Antibody Fv mutants against a cupin domain-containing protein from Clostridia

The target is a cupin domain-containing protein from Clostridia, and the sequence shown may be one domain of it.

Target sequence: MIRRKDELTKVVGPIEGGKGNITRELLIEGDELKNQAKVFAKLSVPVGGSVGLHEHNKDYEVYYILSGKGEVLDGDKIVQVNEGDVVYAINTKHYIENIGDEELVFLAVIINL

Starting antibody Fv, VH and VL, each numbered sequentially along its chain: VH: EVQLVESGGGLVQPGGSLRLSCAASGYDIDDGKTNWVRQAPGKGLEWMGWIHLSIDFIIYADSVKGRFTFSLDTSKSTAYLQMNSLRAEDTAVYYCARTLTGLLIAYWGQGTLVTVSS VL: DIQMTQSPSSLSASVGDRVTITCKASQNIDDNLAWYQQKPGKAPKALIYSADKLESGVPYRFSGSGSGTDFTLTISSLQPEDFATYYCQQNNDYPYTFGQGTKVEIK

Co-folded model of the target and the binder:
């Protein structure tokens, strides 16, 4: 099965109490996730937007940065991330903010443990 | 209009304590970062750290860590800098300043002078 | 910590002159550099962010350039209100650090 980019389900709104409306384009969804993942989506964060502070306990999350500049809270560290960087969050609080002047775009995957 | 106004500066003896206030208006003080920056008389600027309440995180510069504490009171739209175990080298004008989005320290108060002298 | 070194420490210039101030970082900071202006007895004012982007309300005679370790602030035609001290600041790594300042004085 091939899903074309203009056929992707879009969900727009704040995520985890963050700032601004995040666009989530669901790459696979529902039964396609085979009960192994919670999220497999492309996220677009507006300038000044963020995914709010949250923690993973029964799952883990990976961000792969596709474009833009972000600042990540990863447990006890604050780090800038750019295109090509990977964020891996397990057993930690994390947060990501768009600190650039363009959209911050990344692949987000939440895998069940 | 974004405004920040520092107060509480004055003369204090070495080893003493002082609390500075930073009254903020025109924005929600728990949005973004509230920075503290100081400037010794006739010297350059020194970044002291920031507080970001919405992500429950504070960064202190090493020069003040353990002696100084940042806090916010959102009901009063006020940031606080608690200074303890003051030393002569802490003599400076203290600024509070806001980073809204990105990394730029875009909005500054006018500063309050702290003099640590015996 | 990243050290920021400005050059010169001071300069004298006349109204209408072209003024150039340099800032060198002790390691690569990409474009994560800001410039501030400070007049005596006043708070700093942001001029430039991301090395070359002009802050809103800042006159076009101000410009920034550079990336990596070497950065420049230029005032194309100095005005009476531009006599001040200028600071660069890196925001690539914590702690954020400022250059020592460049004082621009009346010749």
């Amino acid at each position: 099965m091939i899903r074309r980019k203009d056929e992707l389900t879009k969900v727009v709104g704040p995520i985890e109490g963050g700032k601004g409306n995040i666009t989530r384009e669901l790459l696979i969804e529902g039964d396609e996730l085979k009960n192994q993942a919670k999220v497999f989506a492309k996220l677009s964060v507006p300038v000044g937007g963020s995914v709010g502070l949250h923690e993973h306990n029964k799952d883990y999350e990976v961000y792969y940065i596709l474009s833009g500049k972000g600042e990540v809270l990863d447990g006890d560290k604050i780090v800038q991330v750019n295109e090509g960087d990977v964020v891996y969050a397990i057993n930690t609080k994390h947060y990501i903010e768009n600190i650039g002047d363009e959209e911050l775009v990344f692949l987000a995957v939440i895998i069940n443990l | 209009e974004v405004q920040l106004v520092e107060s509480g500066g004055g003369l204090v003896q070495p080893g003493g304590s002082l609390r500075l206030s930073c009254a903020a208006s025109g924005y929600d003080i728990d949005d973004g970062k509230t920075n503290w920056v100081r400037q010794a008389p006739g010297k350059g600027l020194e970044w002291m750290g920031w507080i970001h309440l919405s992500i429950d995180f504070i960064i202190y510069a090493d020069s003040v860590k353990g002696r100084f504490t940042f806090s916010l009171d959102t009901s009063k739209s006020t940031a606080y800098l608690q200074m303890n175990s003051l030393r002569a080298e802490d003599t400076a004008v203290y600024y509070c300043a806001r980073t809204l989005t990105g990394l730029l320290i875009a909005y500054w108060g006018q500063g309050t002078l702290v003099t640590v002298s015996s | 910590d990243i050290q920021m070194t400005q050059s010169p420490s001071s300069l004298s210039a006349s109204v209408g002159d072209r003024v150039t101030i340099t800032c060198k970082a002790s390691q690569n900071i990409d474009d994560n550099l800001a410039w501030y202006q400070q007049k005596p007895g006043k708070a700093p004012k942001a001029l430039i962010y991301s090395a070359d982007k002009l802050e809103s309300g800042v006159p076009y005679r101000f410009s920034g350039s550079g990336s990596g370790t070497d950065f420049t602030l230029t005032i194309s035609s100095l005005q009476p209100e531009d006599f001040a001290t200028y600071y660069c600041q890196q925001n690539n790594d914590y702690p954020y650090t400022f250059g020592q300042g460049t004082k621009v004085e009346i010749k």

Every structure and every effect on binding described here is computed; none has been measured.

The first mutant carries three swaps in VL: p.Asp31Glu in CDR-L1, and p.Asn92Phe and p.Tyr94Leu in CDR-L3. In the starting design, Asp31 forms a salt bridge with the target's Lys69, Asn92 makes only slight contact with Gln80, and Tyr94 hydrogen-bonds to Glu71 while packing against Ile78. Grafting the three swaps onto the starting design is predicted to loosen its grip on the target, so the start remains the best design so far. Glu31 keeps the salt bridge, and the backbone of Phe92 hydrogen-bonds to Gln80. Leu94, however, only grazes Ile78 and has no hydroxyl to offer Glu71, which may account for part of the loss. The swaps are not separated.

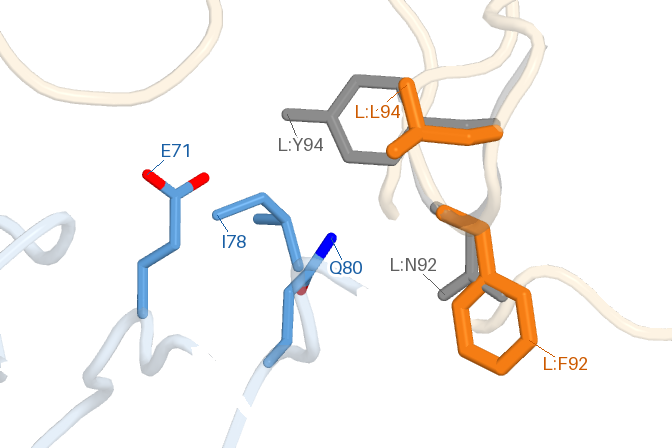
Close-up of p.Tyr94Leu and p.Asn92Phe in VL with the target's Glu71, Ile78 and Gln80; old side chains are gray, new ones orange and the target's residues blue. Here and below, any dashes link polar atoms that lie close in one sampled model; the description keeps to bonds found in a majority of the models.

The next mutant has a single swap, p.Ile55Leu in CDR-H2 of VH. Ile55 packs against the target's Tyr95. According to the structural model, p.Ile55Leu greatly decreases binding to the target, and the best design so far is kept. Leu55 still packs against Tyr95, but neighbouring Phe57 loses its contact with Asp76. The two side chains are equally greasy and equal in size, differing only in where they branch, so the position may be sensitive to shape. The contacts alone do not explain so large a drop.

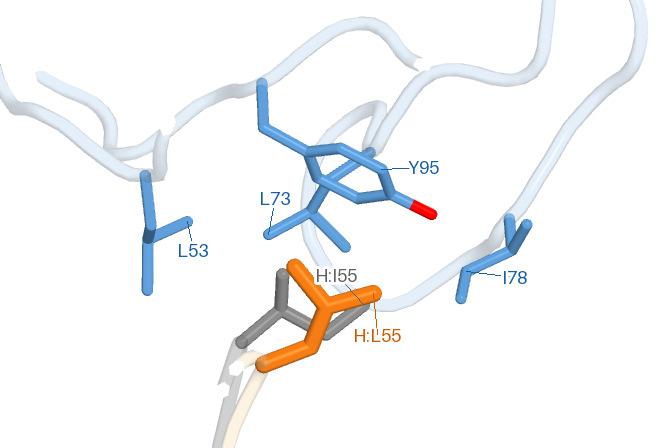
Close-up of p.Ile55Leu in VH with the target's Leu53, Leu73, Ile78 and Tyr95.

Two VH swaps come together in the next mutant: p.Asp31Tyr in CDR-H1 and p.Phe57Tyr in CDR-H2. Asp31 forms a salt bridge with the target's Lys19; Phe57 packs against Leu73, Asp76 and Ile78. If this pair is tested, it should come out behind the best design so far, which stays as it is. Tyr31 packs on Lys19 but cannot replace the salt bridge, a plausible cost. Tyr57 keeps its predecessor's packing and adds a hydrogen bond to the backbone of Asp76, so an extra polar contact does not rescue the pair.

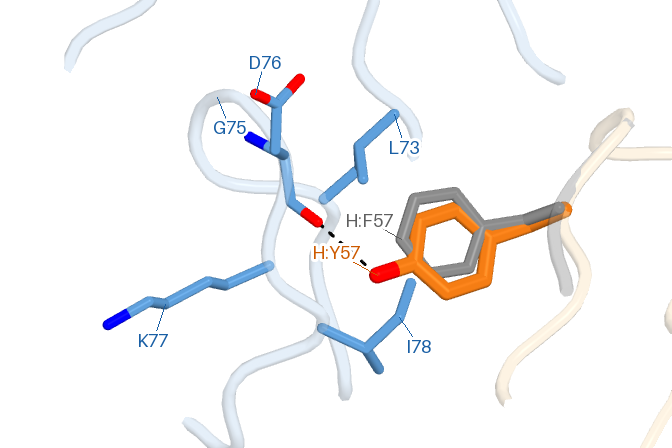
Close-up of p.Phe57Tyr in VH with the target's Leu73, Gly75, Asp76, Lys77 and Ile78.

The next mutant changes one residue, p.Asn92Trp in CDR-L3 of VL. Asn92 makes little contact with the target beyond a brush against Gln80. p.Asn92Trp appears beneficial to binding in the prediction, and this mutant becomes the best design so far. Trp92 packs against Gln80, probably because its broad aromatic surface covers the glutamine side chain better than a small amide can. The model also shows VH Gly102 pairing backbone to backbone with Ile99 and VL Tyr49 hydrogen-bonding to Asp101.

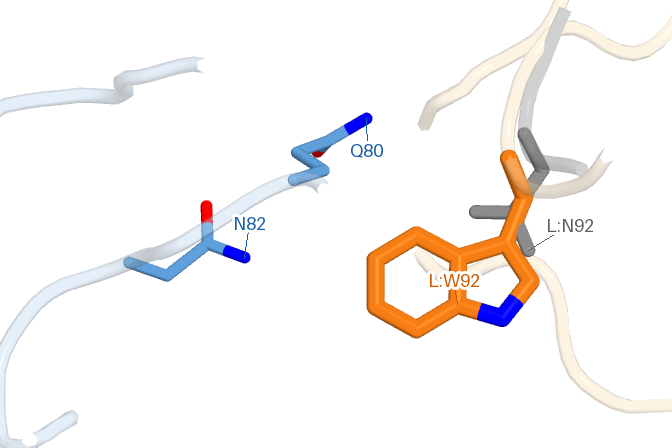
Close-up of p.Asn92Trp in VL with the target's Gln80 and Asn82.

Four swaps follow at once: p.Ile55Lys, p.Phe57Lys and p.Leu103Val in VH, and p.Tyr94Asp in VL. Before the change, Ile55 packs on the target's Tyr95, Phe57 on Leu73, Asp76, Lys77 and Ile78, and Leu103, in CDR-H3, on Ile99; Tyr94 touches Glu71 and Ile78. Grafting these swaps onto the best design so far is predicted to loosen its grip on the target severely, and they are not carried forward. The model settles on no reliable binding arrangement, so new contacts cannot be read. Placing charge where greasy side chains had packed is a likely cause, as is Asp94 facing the like-charged Glu71, but the swaps cannot be ranked.

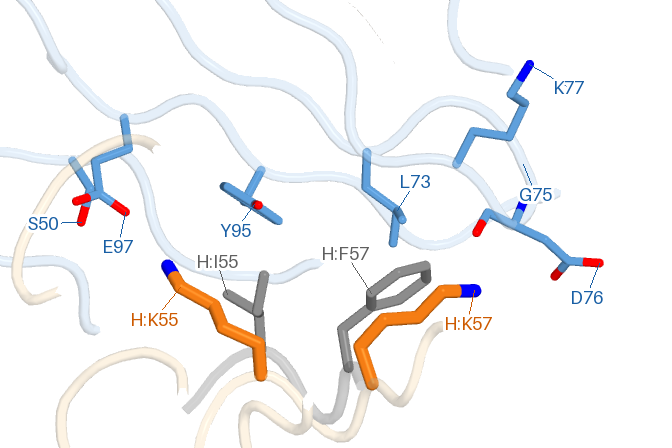
Close-up of p.Phe57Lys and p.Ile55Lys in VH with the target's Ser50, Leu73, Gly75, Asp76, Lys77, Tyr95 and Glu97.

The next mutant joins p.Phe57Asn, p.Gly102Asn and p.Leu103Asp in VH with p.Asn32Tyr in CDR-L1 of VL. Phe57 and Leu103 supply the packing just described, Gly102 pairs with the backbone of the target's Ile99, and Asn32 hydrogen-bonds to Lys69 and Gln80. According to the structural model, the combination greatly decreases binding to the target, and the best design so far is retained. Again no trustworthy pose emerges. Losing two hydrophobic side chains to polar or charged ones probably contributes, though no single swap can be blamed.

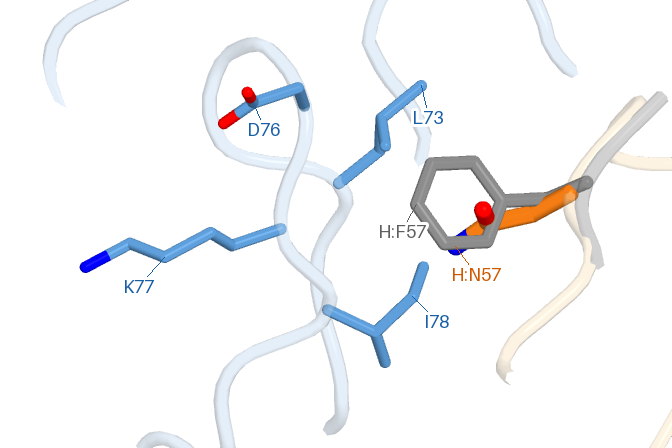
Close-up of p.Phe57Asn in VH, laid onto the earlier design's pose, with the target's Leu73, Asp76, Lys77 and Ile78.

Two VH swaps make up the next mutant: p.His52Tyr in CDR-H2 and p.Thr101Ile in CDR-H3. His52 hydrogen-bonds to the target's Tyr95, and Thr101 packs on Asp101. If this pair is tested, it should come out ahead of the best design so far, and it takes that place. Tyr52 hydrogen-bonds to Lys19 and Glu97 and also packs on Glu97, while Ile101 packs on both Val47 and Asp101. The larger side chains probably fill more of the interface, with Ile101 adding greasy contact to Val47; the share due to each is unknown.

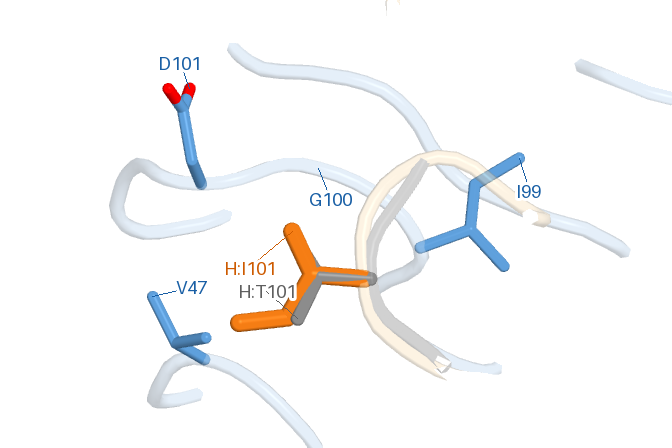
Close-up of p.Thr101Ile in VH with the target's Val47, Ile99, Gly100 and Asp101.

The next mutant combines p.Asp31Leu and p.Leu100Gly in VH with p.Lys53Arg in CDR-L2 of VL. Asp31 now packs on the target's Lys19 and hydrogen-bonds to it through its backbone; Leu100, in CDR-H3, has no steady contact; Lys53 packs on Asp101 and forms a salt bridge with it. The trio appears beneficial to binding in the model, and becomes the best design so far. Leu31 keeps both contacts of Asp31, and Arg53 keeps the salt bridge, as its positive charge would suggest. Other contacts are lost, including Ile59 on Ile78, and VH Arg98 comes near the like-charged Lys19, so the gain is not explained by the contacts.

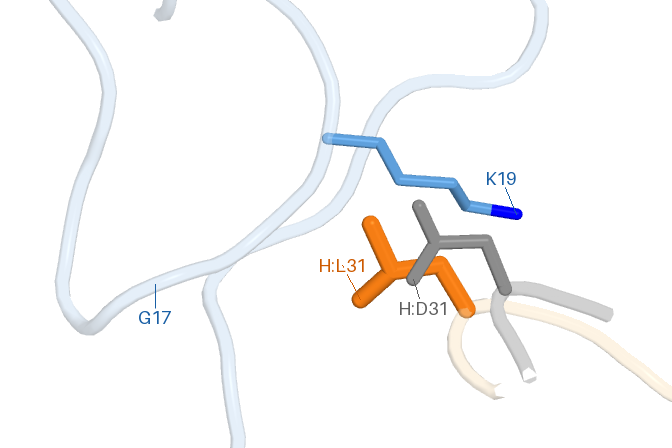
Close-up of p.Asp31Leu in VH with the target's Gly17 and Lys19.

Four more swaps are tried together: p.Leu31Ile, p.Tyr52Trp and p.Ile55Val in VH, and p.Tyr96Leu in CDR-L3 of VL. Leu31 contacts the target's Lys19, Tyr52 hydrogen-bonds to and packs on Glu97, Ile55 packs on Leu53 and Tyr95, and Tyr96 only skims Glu71. Grafting the four onto the best design so far is predicted to loosen its grip on the target greatly, so that design stands. Ile31 has only faint contact with Gly17 and Lys19. Trp52 packs on Tyr95 and Glu97 but no longer hydrogen-bonds to Glu97, while Val55 keeps its partners. The weakened polar contacts may matter, but the cause remains unresolved.

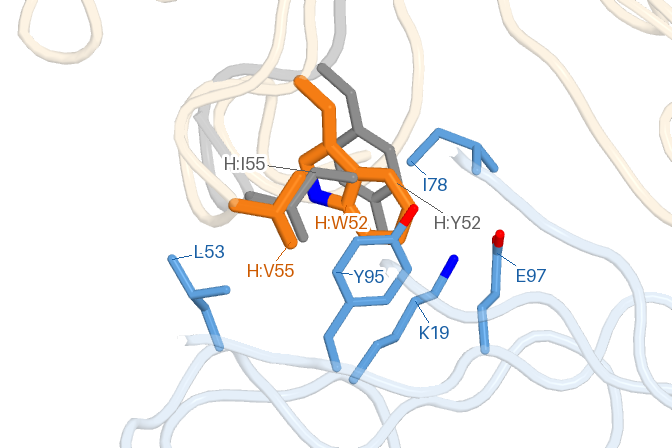
Close-up of p.Tyr52Trp and p.Ile55Val in VH with the target's Lys19, Leu53, Ile78, Tyr95 and Glu97.

The next mutant holds p.Tyr52Gln and p.Ile55Leu in VH, with p.Tyr49Gly and p.Trp92Pro in VL. Tyr52 and Ile55 make the contacts given above; Tyr49, a framework residue, hydrogen-bonds to and packs on the target's Asp101, and Trp92 packs on Gln80. According to the structural model, the set greatly decreases binding to the target, and nothing is carried forward. Gln52 and Pro92 hardly reach their old partners, Leu55 keeps Tyr95 but not Leu53, and Gly49 makes no steady contact. Removing so much aromatic surface is a likely reason, though p.Ile55Leu alone was already predicted to be very costly in the starting design.

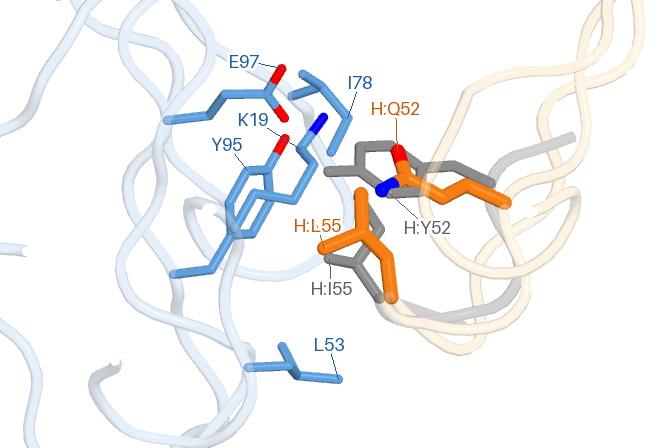
Close-up of p.Ile55Leu and p.Tyr52Gln in VH with the target's Lys19, Leu53, Ile78, Tyr95 and Glu97.

Three VH swaps come next: p.Asp56Glu and p.Phe57Tyr in CDR-H2 and p.Gly102Ile in CDR-H3. Asp56 lies near the target's Leu53 with little contact, Phe57 packs on Leu73, Asp76 and Ile78, and Gly102 pairs with the backbone of Ile99. If this trio is tested, it should come out behind the best design so far, which is unchanged. Glu56 gains a salt bridge with Lys93, and Tyr57 again adds a hydrogen bond to the backbone of Asp76. Ile102 packs on Gly100 and Asp101, but the backbone pairing with Ile99 is gone, which may outweigh the additions.

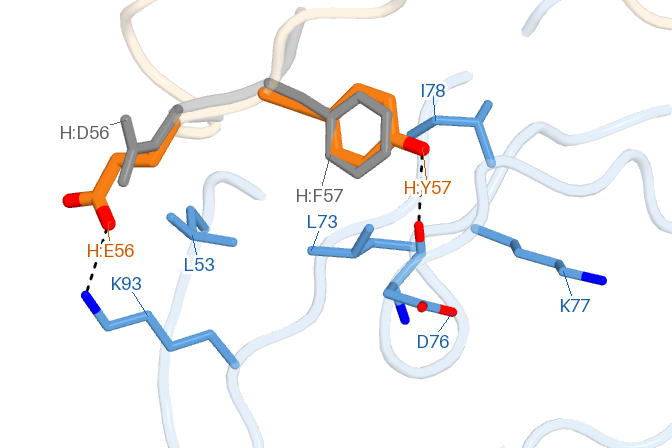
Close-up of p.Phe57Tyr and p.Asp56Glu in VH with the target's Leu53, Leu73, Asp76, Lys77, Ile78 and Lys93.

The next mutant pairs p.Gly32Tyr in CDR-H1 of VH with p.Trp92Asn in VL, the latter restoring the starting residue. Gly32 has slight contact with the target's Lys19, and Trp92 packs on Gln80. The pair appears inconsequential for binding in the prediction, and the best design so far is kept. Tyr32 packs on Lys19, while Asn92 scarcely meets Gln80. New aromatic contact may offset what Trp92 gave up, or Trp92 may matter less in this design than when it was introduced; the pair cannot say which.

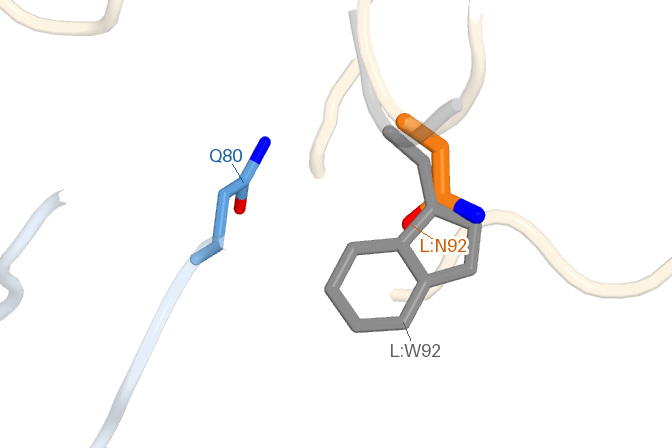
Close-up of p.Trp92Asn in VL with the target's Gln80.

Two VH swaps form the next mutant: p.Lys33Leu in CDR-H1 and p.Phe57Tyr in CDR-H2. Lys33 forms a salt bridge with the target's Glu71, and Phe57 has the packing already described. Grafting this pair onto the best design so far is predicted to loosen its grip on the target greatly, and it is set aside. The model gives no dependable pose. Leucine cannot pair with a negative charge, so Glu71 probably loses its partner; Tyr57 also belonged to two earlier losing combinations, but with smaller predicted losses.

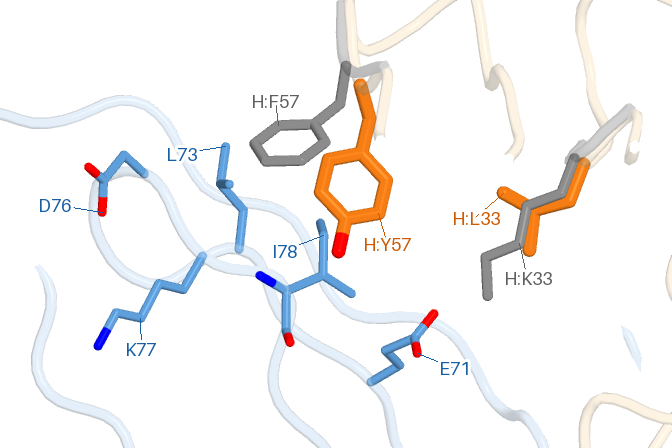
Close-up of p.Phe57Tyr and p.Lys33Leu in VH, laid onto the earlier design's pose, with the target's Glu71, Leu73, Asp76, Lys77 and Ile78.

The next mutant has p.Ser54Leu in CDR-H2 and p.Ile105Leu in CDR-H3 of VH, with p.Asp52Ser in CDR-L2 and p.Tyr96Trp in CDR-L3 of VL. Ser54 and Tyr96 have only marginal contact, with the target's Leu53 and Glu71 respectively; Ile105 and Asp52 have none that is steady. According to the structural model, the four swaps increase binding to the target, and this mutant becomes the best design so far. Leu54 packs on Lys19, probably against the aliphatic part of its side chain, while the other three new residues make no steady contact. Tyr52 also regains its hydrogen bond to Lys19, and Ile59 its packing on Ile78. Which swap matters most is not shown.

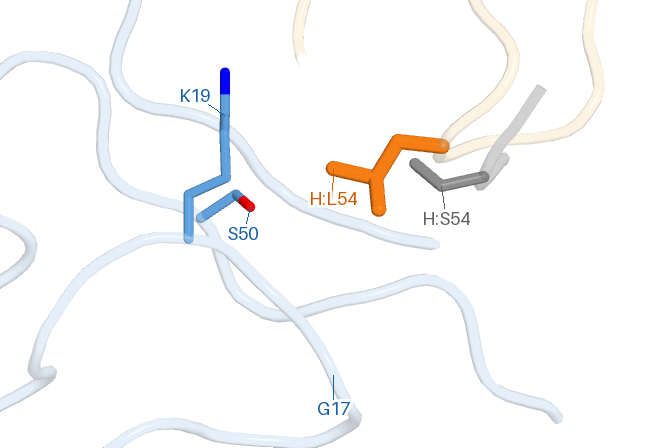
Close-up of p.Ser54Leu in VH with the target's Gly17, Lys19 and Ser50.

A single swap follows, p.Asn32Ser in CDR-L1 of VL. Asn32 hydrogen-bonds to the target's Lys69. If p.Asn32Ser is tested, it should come out about level with the best design so far, which is not replaced. Ser32 hydrogen-bonds to Gln80 instead. One polar contact is exchanged for another, which fits the small effect.

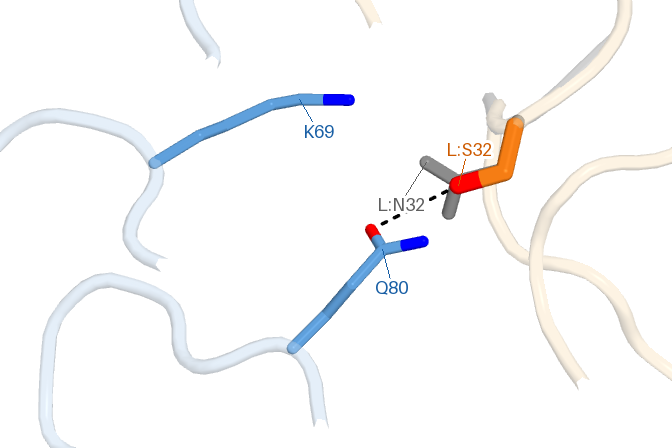
Close-up of p.Asn32Ser in VL with the target's Lys69 and Gln80.

The next mutant is also a single swap, p.Leu31Thr in CDR-H1 of VH. Leu31 hydrogen-bonds to the target's Lys19 through its backbone. p.Leu31Thr appears more or less inconsequential for binding in the model, and the best design so far stands. Thr31 keeps that backbone hydrogen bond and packs on Lys19. Since the backbone makes the bond, the side chain may have some freedom here.

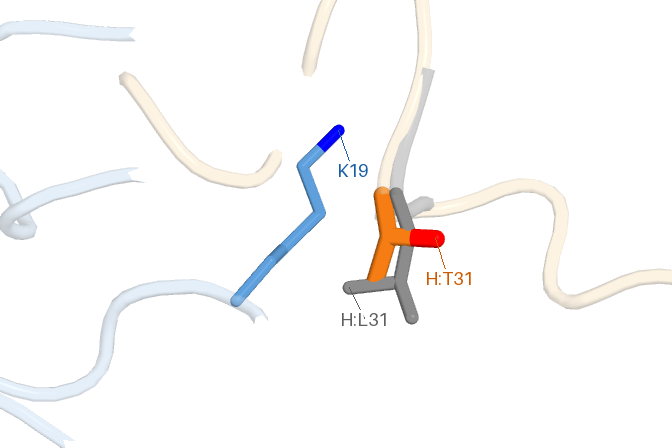
Close-up of p.Leu31Thr in VH with the target's Lys19.

The next mutant combines p.Tyr52His, p.Ile101Thr and p.Leu103Val in VH with p.Arg53Lys in VL; all but p.Leu103Val restore starting residues. Tyr52 contacts the target's Lys19 and Glu97, Ile101 packs on Val47 and Asp101, Leu103 on Ile99, and Arg53 forms a salt bridge with Asp101. Grafting these swaps onto the best design so far is predicted to loosen its grip on the target greatly, so it stays in place. His52 keeps only a hydrogen bond to Glu97, Thr101 loses Val47, and Leu54 no longer packs on Lys19. Val103 still meets Ile99 and Lys53 keeps its salt bridge. Smaller side chains in VH probably leave the interface less well filled.

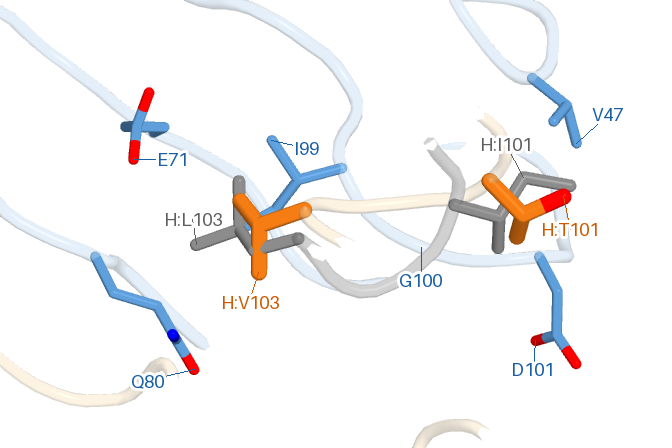
Close-up of p.Ile101Thr and p.Leu103Val in VH with the target's Val47, Glu71, Gln80, Ile99, Gly100 and Asp101.

Another mutant brings together p.Ile59Tyr in CDR-H2 and p.Leu103Asp in CDR-H3 of VH with p.Trp92Asn in VL. Ile59 packs on the target's Ile78, Leu103 on Ile99, and Trp92 on Gln80. According to the structural model, the three swaps decrease binding to the target, and the best design so far is not displaced. Tyr59 makes no steady contact, Asn92 barely meets Gln80, and Asp103 sits near Glu71, where like charges should repel.

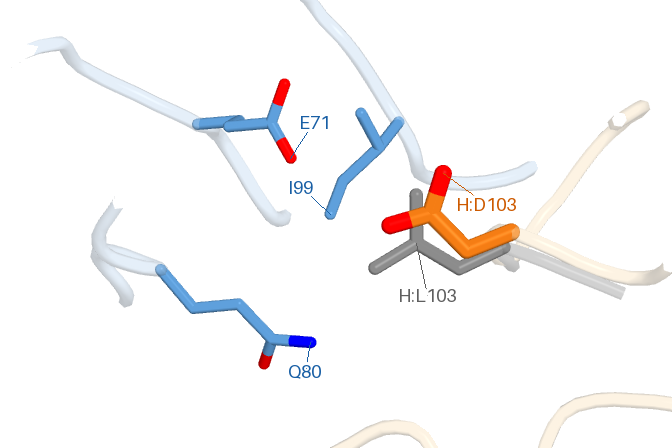
Close-up of p.Leu103Asp in VH with the target's Glu71, Gln80 and Ile99.

With that the series ends, and the overall best is the mutant that introduced p.Ser54Leu, p.Ile105Leu, p.Asp52Ser and p.Tyr96Trp on top of the earlier gains. It is predicted to bind far better than the starting design.

Final antibody Fv, VH and VL: VH: EVQLVESGGGLVQPGGSLRLSCAASGYDIDLGKTNWVRQAPGKGLEWMGWIYLLIDFIIYADSVKGRFTFSLDTSKSTAYLQMNSLRAEDTAVYYCARTGIGLLLAYWGQGTLVTVSS VL: DIQMTQSPSSLSASVGDRVTITCKASQNIDDNLAWYQQKPGKAPKALIYSASRLESGVPYRFSGSGSGTDFTLTISSLQPEDFATYYCQQNWDYPWTFGQGTKVEIK

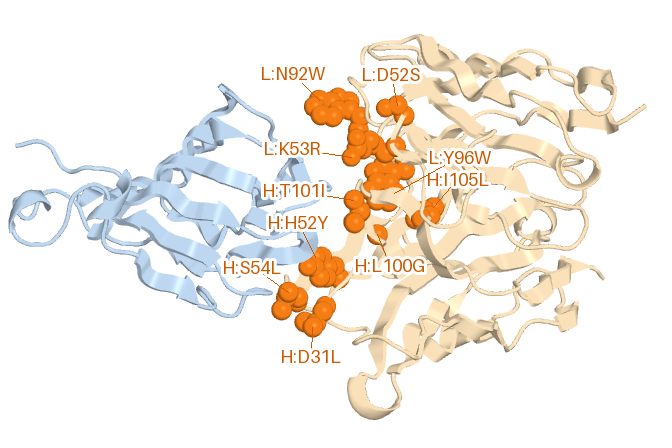
The whole final complex, with the target in pale blue, the binder in pale orange and the side chains that differ from the start as orange spheres.

What the predictions favor is a greasy VH centre framed by matched charges. In VH, position 55 favors isoleucine: leucine alone is costly, and valine and lysine appear only in losing groups. Position 57 favors phenylalanine against Leu73, Asp76 and Ile78; tyrosine, lysine and asparagine all fall in losing combinations. Leu103 against Ile99 and Ile59 against Ile78 also look worth keeping, and acid near Glu71 is best avoided. Tyr52, Leu54 and Ile101 arrive in winning groups, so their separate worth is unproven. Gly102 keeps a backbone pairing with Ile99, and Lys33 answers Glu71. Position 31 tolerates leucine or threonine beside Lys19. In VL, Asp31 suits Lys69, and a basic residue at 53 suits Asp101. Tyr49 and Tyr94 offer useful aromatic contact, while position 32 accepts asparagine or serine. Trp92 helps when first introduced, but its later value is less certain.